Reshaping a minibinder's interface with an AbiEii toxin

The surface this binder covers combines an extended, partly strand-like segment at the start of the target chain, helices bearing both nonpolar and charged side chains, and the chain's far end. The target is a nucleotidyl transferase AbiEii toxin from a type IV toxin-antitoxin system of Micromonosporaceae. The binder has 63 residues and is built mostly of strands.

Target sequence: MRARTGLSIGPVLAFEDAVGLKVRALHDRAAHRDFIDIHAANTQLSWIELETLGARHTAGFSLEELADRLGAIGERDPRAFLSYGLSESDIDELRSWAWRWESDIRTRLASGETGPEGPPEGEWDSYLDEL

Starting binder: SINYLPEPRANVGGQILQRDEEDDHFIAQVISVDGDEVTLRNVAEGEEYIYRADGNKLTLIAQ

Here is the predicted structure of the unmutated complex.
Amino acid sequence: MRARTGLSIGPVLAFEDAVGLKVRALHDRAAHRDFIDIHAANTQLSWIELETLGARHTAGFSLEELADRLGAIGERDPRAFLSYGLSESDIDELRSWAWRWESDIRTRLASGETGPEGPPEGEWDSYLDEL
Amino acid sequence: SINYLPEPRANVGGQILQRDEEDDHFIAQVISVDGDEVTLRNVAEGEEYIYRADGNKLTLIAQ
């Protein structure tokens, strides 16, 4: 990640809240940066833990929606991944990782899993919107 | 209560989401706060940067 000269911040968060909000971003918009951040968080948290944390911050959280977002990573222009400093092999690994997570979710859905439910509202619900 | 820095001891070890001009936010860990100078680690990349804080705005002053 390249350092930027001017940035906006929100309030200081516990790790679980920061990760949960980024999983919400992945679920709701799936920008390049969201894949990068959650891929890194997966070194510390399982896919199940990420899904649980995301659901805590996402009204209408759906494993189906998350799987759709992960599956669509190939539609993201790789030039933006390159601008974040990822090599071509890093991009290949990131896409492979996303497709593996998508496949895992879809297998669990096919076996009858319904996924975690999001709360109706919480203190951090608008955090990303107010950045 | 909500903290936007610089609350040195209350903030160290906590996380923030930073947003750049491209509307892309990312996770950063607060490594240290010394007055209005904040050291942040980009969690995904592991690199540390020093910023000067003014309200909710950070300006890079060292890498």

Every structure and effect here is a computed prediction, with nothing measured in a lab. Each candidate is made from the running best, initially the starting binder, and compared with it. Target residues are always labelled as such, and all others are the binder's.

1. The N11I+R19Y+A44E variant is predicted to bind much less strongly. Originally, N11 rests on target V12, A44 grazes a helix, and R19 pairs with the backbone of target S8 while hydrogen bonding to target L131. Tyrosine may not reproduce that reach, but the candidate cannot be placed reliably on the target, so the cause is unclear.

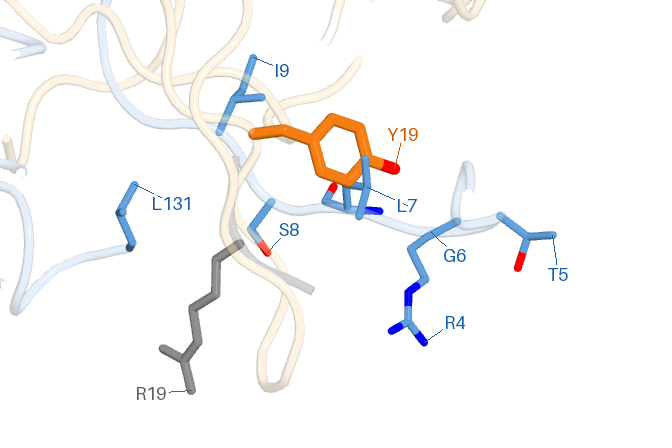
R19Y laid onto the earlier pose near target S8 and L131, with the old side chain gray, the new one orange and target residues blue. Only one of the repeated predictions is pictured each time, with dashes for its possible hydrogen bonds; the description keeps to bonds found in a majority of the models.

2. Under R19H+Y49D, the modelled interface becomes weaker. R19 and Y49 both hydrogen bond to the backbone, at target L131 and M1 respectively, and Y49 also lies against target A3. The shorter replacements might reach neither bond, though their placement is too uncertain to tell.

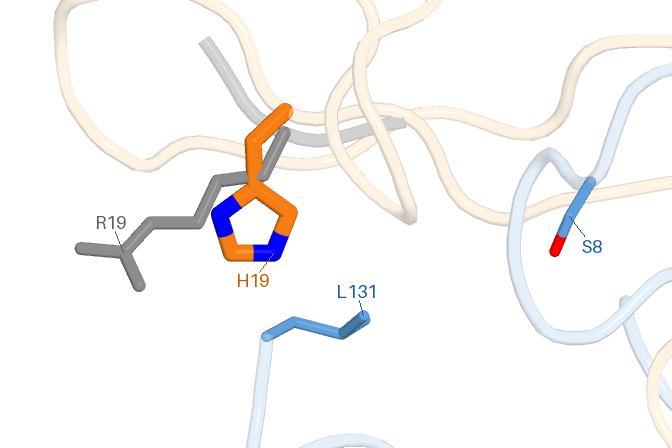
R19H with target S8 and L131.

3. If L5M+F26V is engineered into this binder, the target is expected to find it a much looser partner. L5 touches target I9, and F26 lies against target M1 and R33. Valine offers less surface than an aromatic ring, but no dependable arrangement emerges to test that explanation.

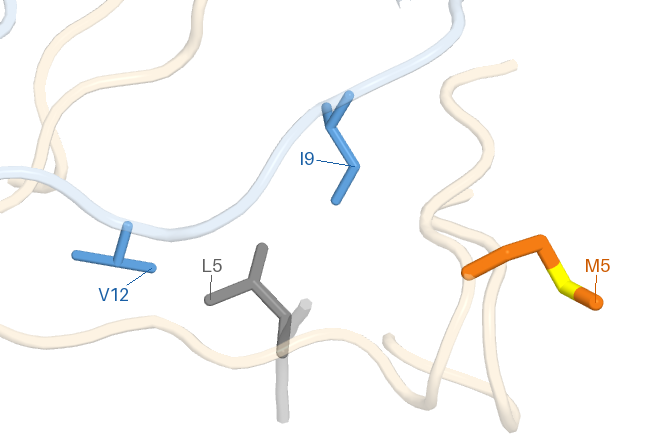
L5M laid onto the earlier pose near target I9 and V12.

4. The E45I+Y49R variant is computed to bind far less strongly. Both original side chains hydrogen bond to the backbone of target M1. Isoleucine cannot do so, and arginine brings positive charge toward an arginine-rich segment. Either could matter, but the modelled complex is unreliable.

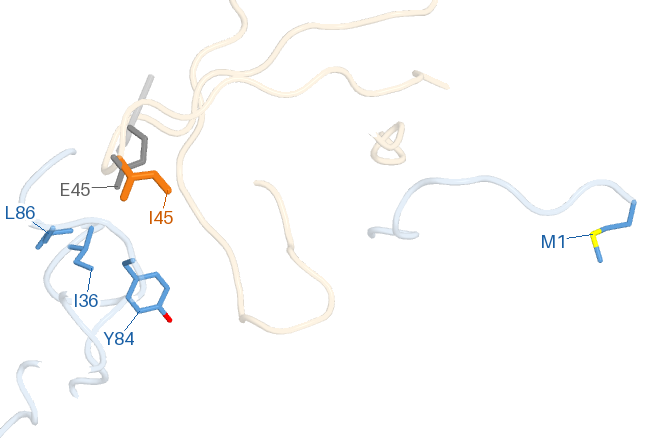
E45I with target M1, I36 and Y84.

5. Under P8L+N42Y+V43F, the predicted interface becomes much stronger. V43 has no consistent contact, whereas F43 reaches from its loop to target F15, A40 and A41. Y42 settles on target M1, which asparagine only grazes, and L8 brushes target I9 and V12. Nearby, E7 gains contacts as I2 and L5 lose some. Covering more nonpolar surface plausibly helps, although no single mutation can be credited. All three enter the running best.

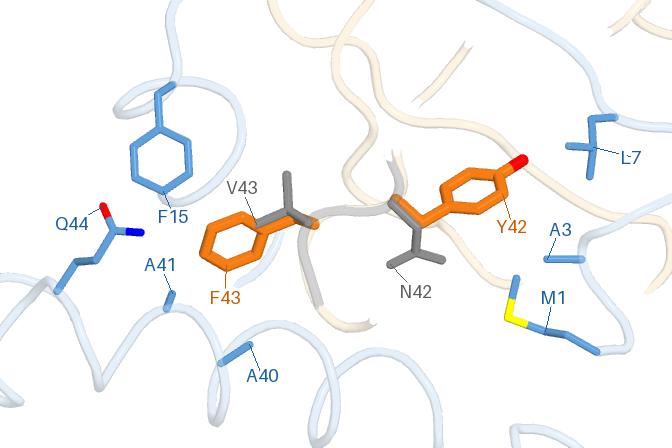
V43F and N42Y with target M1, F15, A40 and A41.

6. With L17W+L58W built in, the binder is predicted to be a much looser partner. L17 nestles among target L13, A18, L21, K22, Y127 and L131. Tryptophan gains a backbone bond to target G10 but loses target L13, A18 and Y127, while W58 loses the backbone pairing with target L7. The large rings may fit these sites poorly.

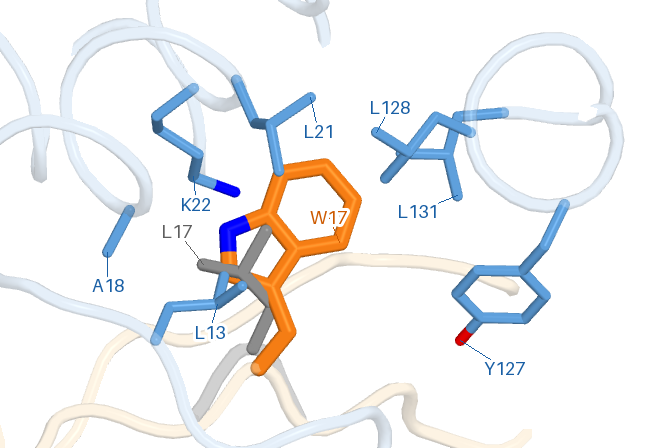
L17W with target L13, L21, K22 and Y127.

7. The E7D+I16R+D20N variant is expected to bind less strongly. D7 keeps the hydrogen bond to target V12 but leaves target P11, R16 adds contacts with target I9 and G10, and position 20 stays peripheral. These contacts do not readily explain the decline, though placing arginine's charge on a nonpolar patch could be costly.

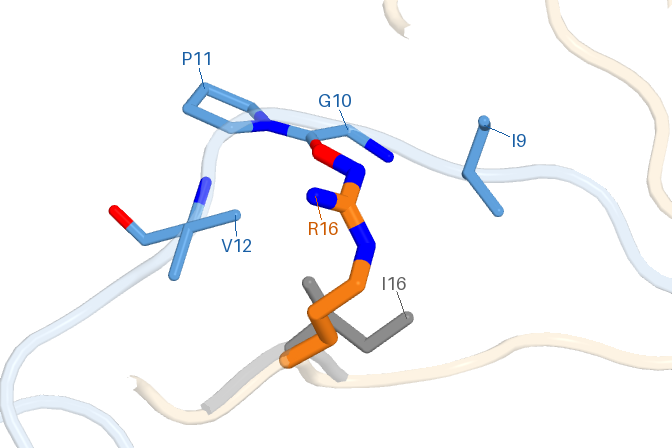
I16R with target I9, G10 and V12.

8. Under L17A+L60Q, the computed interface becomes much weaker. Of leucine's many neighbours, A17 retains only target Y127, and I27 loses its hold on target D37. Position 60 makes only glancing contact before and after. An underfilled pocket at position 17 is therefore the likelier cause.

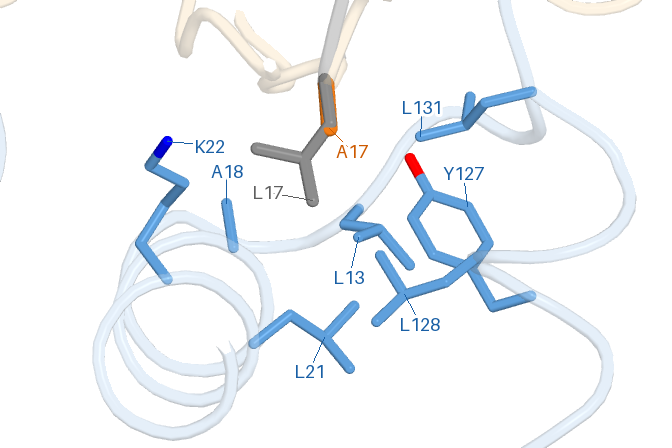
L17A with target A18, L21, K22 and Y127.

9. If A44M+N56V is introduced, the target is predicted to find the binder a far looser partner. M44 gains contact with target I36, and V56 preserves the backbone bond to target I9. However, I27 again parts from target D37, suggesting that extra bulk at position 44 may disturb the fit along this helix.

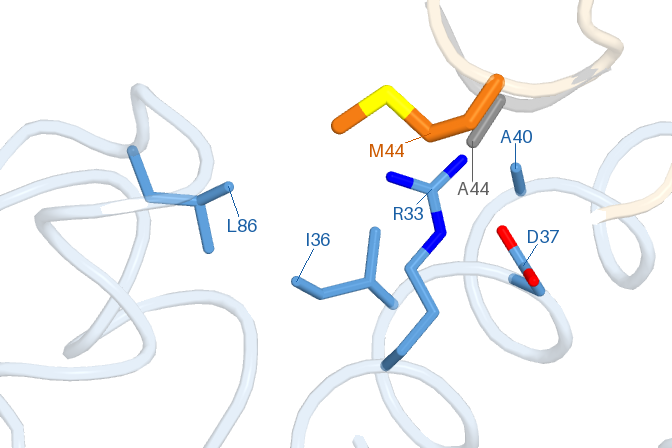
A44M with target R33, I36, D37 and A40.

10. The E45K+K57R variant is modelled as binding less strongly. E45 touches target M1 and forms a salt bridge with target R33, whereas lysine merely brushes target G85. R57 trades target S8 for a hydrogen bond to target G6. Reversing a charge beside an arginine plausibly outweighs that new bond.

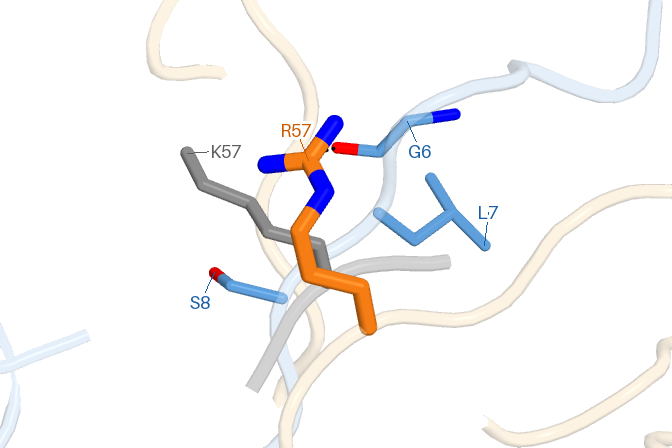
K57R with target G6, L7 and S8.

11. Under E7D alone, the predicted interface becomes stronger. Aspartate gives up target P11 but still touches target V12 and hydrogen bonds to its backbone. With no contact gained, one possible reason is that a shorter side chain sacrifices less freedom in making the same bond. E7D joins the running best, and the result points to I16R, D20N or both as the liability in candidate 7.

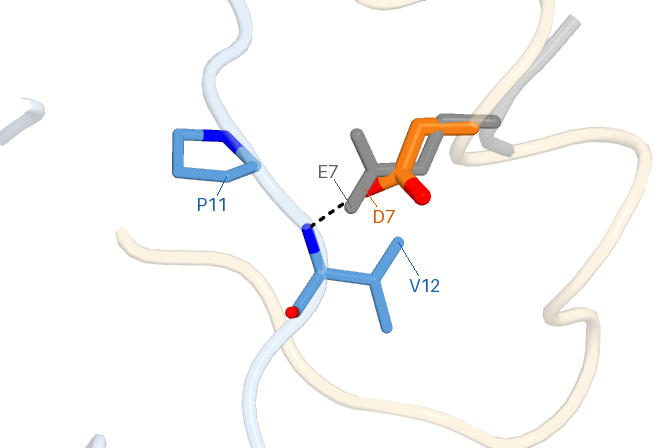
E7D with target P11 and V12.

12. Engineering in D7P+F43D is expected to make a much looser partner. P7 loses the hydrogen bond to target V12. D43 leaves the patch around target F15, A40 and A41 for target R33 and Y84, and the whole binder shifts. Its new salt bridge apparently cannot compensate for the lost nonpolar contact, a proline in the helix, or both.

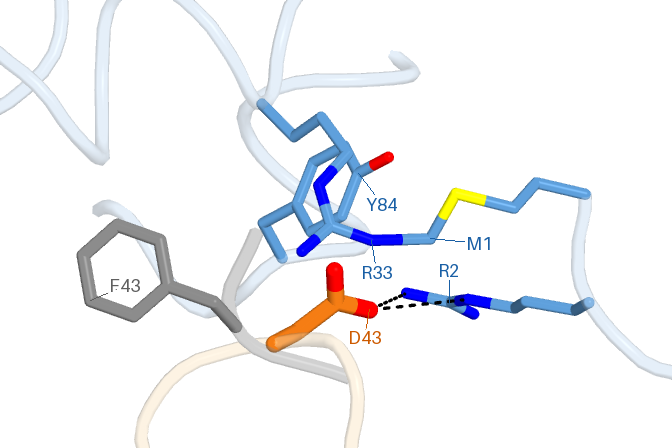
F43D near target R33 and Y84, with the old binder laid onto the new pose.

13. The Y4Q+D20A+L58F variant is predicted to bind much less strongly. Y4 spans target I9, G10 and P11, while glutamine touches only the first. F58 adds a backbone bond to target G6 but no longer rests against target L7, and A20 meets target R4. Poorer coverage of this extended segment may explain the loss.

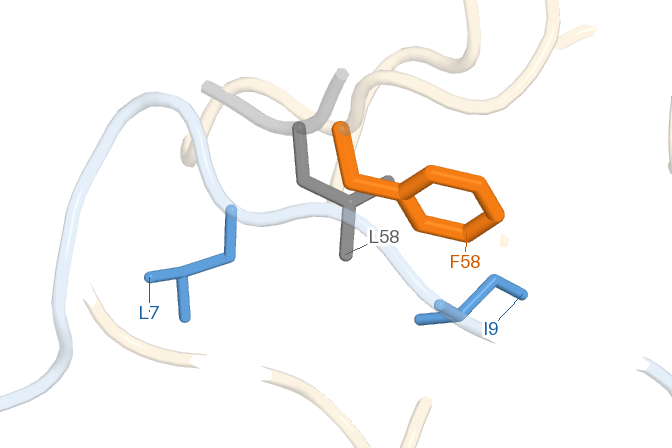
L58F with target L7 and I9.

14. Under D20H+Y42S, the modelled interface becomes far weaker. H20 gains contact with target R4 and L7, but S42 loses tyrosine's contact with target R4. In addition, I16 leaves target I9 and F26 leaves target Y84. Removing the ring may loosen the surrounding fit, though histidine could also contribute.

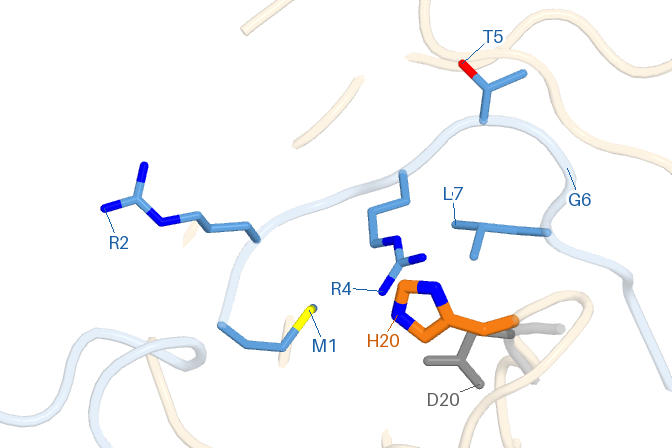
D20H with target R4, T5 and L7.

15. If L8A+D20E is built in, the target is expected to find the binder a much looser partner. In the running best, L8 lies on target I9 and V12, while D20 only skims the segment around target G6. Alanine would cover less nonpolar surface, but without a trustworthy model of the complex this remains conjecture.

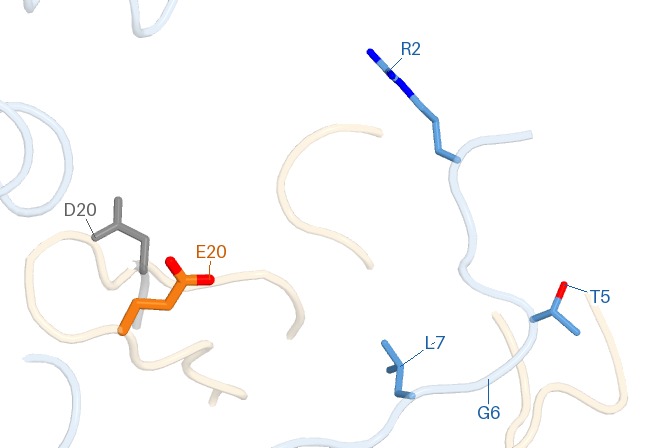
D20E with target T5, G6 and L7.

16. The R19I+E21T+N56S variant is computed to bind less strongly. I19 and T21 both lean on target L7, giving up hydrogen bonds to target S8, L131 and T5. S56 keeps only its backbone bond to target I9, and D7 loses its bond to target V12. The new packing seems a poor exchange for this polar network.

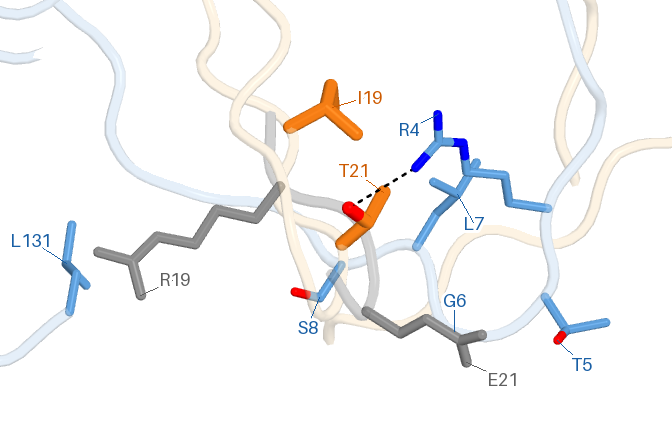
R19I and E21T with target T5, L7, S8 and L131.

17. Under D23Q, the predicted interface becomes weaker. D23 holds target R29 through a salt bridge and a backbone hydrogen bond, whereas neutral glutamine scarcely contacts it. Because this mutation comes alone, it is good evidence that the site favors aspartate, probably for its charge.

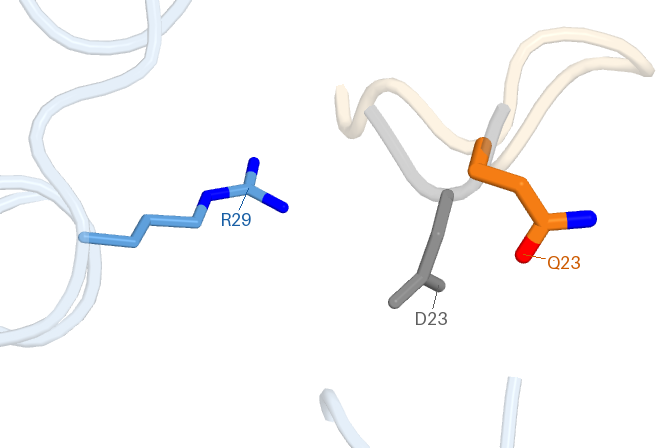
D23Q with target R29.

18. With Q18A+H25I engineered in, the binder is predicted to be a tighter partner. A18 still touches target L7. I25 keeps the backbone bond to target K22 and replaces a hydrogen bond to target R29 with packing against target R29, L128 and L131. Isoleucine plausibly suits these leucines and the arginine's aliphatic stem, although A18 may share the credit. Both mutations enter the running best.

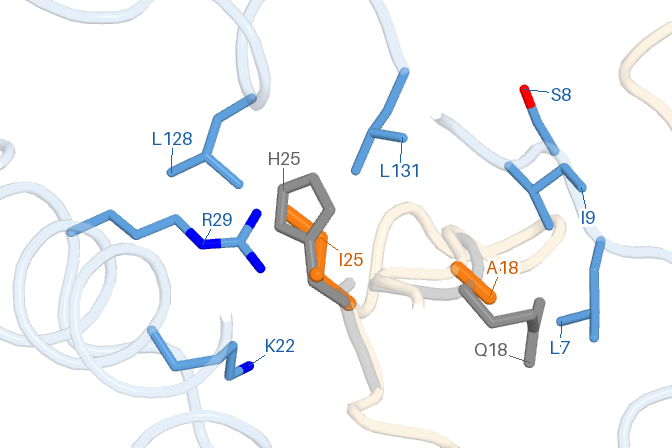
H25I and Q18A with target L7, R29, L128 and L131.

19. The D7V+N11V+D20Y variant is expected to bind far less strongly. V7 loses touch with target V12, while V11 maintains it. D20 forms a salt bridge with target R4 in the running best, and tyrosine keeps only the packing. Losing both acidic groups may be the cost, despite new salt bridges from D23 and D24.

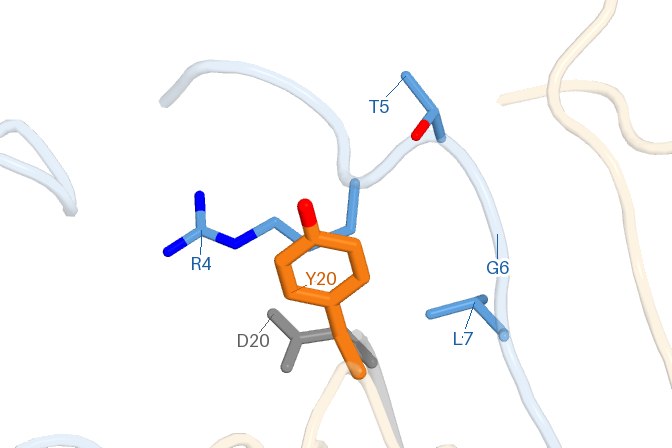
D20Y with target R4, T5 and L7.

The overall best is candidate 18, which carries E7D+P8L+Q18A+H25I+N42Y+V43F. Its interface is modelled with confidence, and it is predicted to bind much more strongly than the starting binder.

Final binder: SINYLPDLRANVGGQILARDEEDDIFIAQVISVDGDEVTLRYFAEGEEYIYRADGNKLTLIAQ

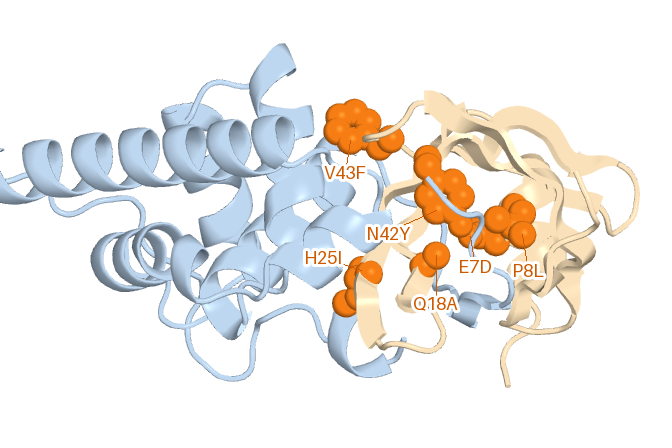
The final complex, with the target pale blue, the binder pale orange and side chains that differ from the start as orange spheres.

The predictions favor a binder that pairs its backbone with the target's extended segment, through positions 15, 19, 56, 58 and 60, and covers the adjoining nonpolar surface with Y4, L8, I16 and L58. Against the helices, they favor leucine at 17, isoleucine at 25 and phenylalanine at 43, with aromatic rings at 26, 42 and 49 around the target's first residues.

Among polar positions, the clearest predicted preferences come from single mutations: aspartate at 7 for the backbone of target V12, and aspartate at 23 beside target R29. Combined mutations suggest keeping arginine at 19 and acidic side chains facing target R4 and R33, specifically D20 and E45. With the same caution, the predictions argue against shrinking or enlarging L17, adding bulk at 44 or 58, placing charge at 16 or 43, and trading established hydrogen bonds for incidental packing.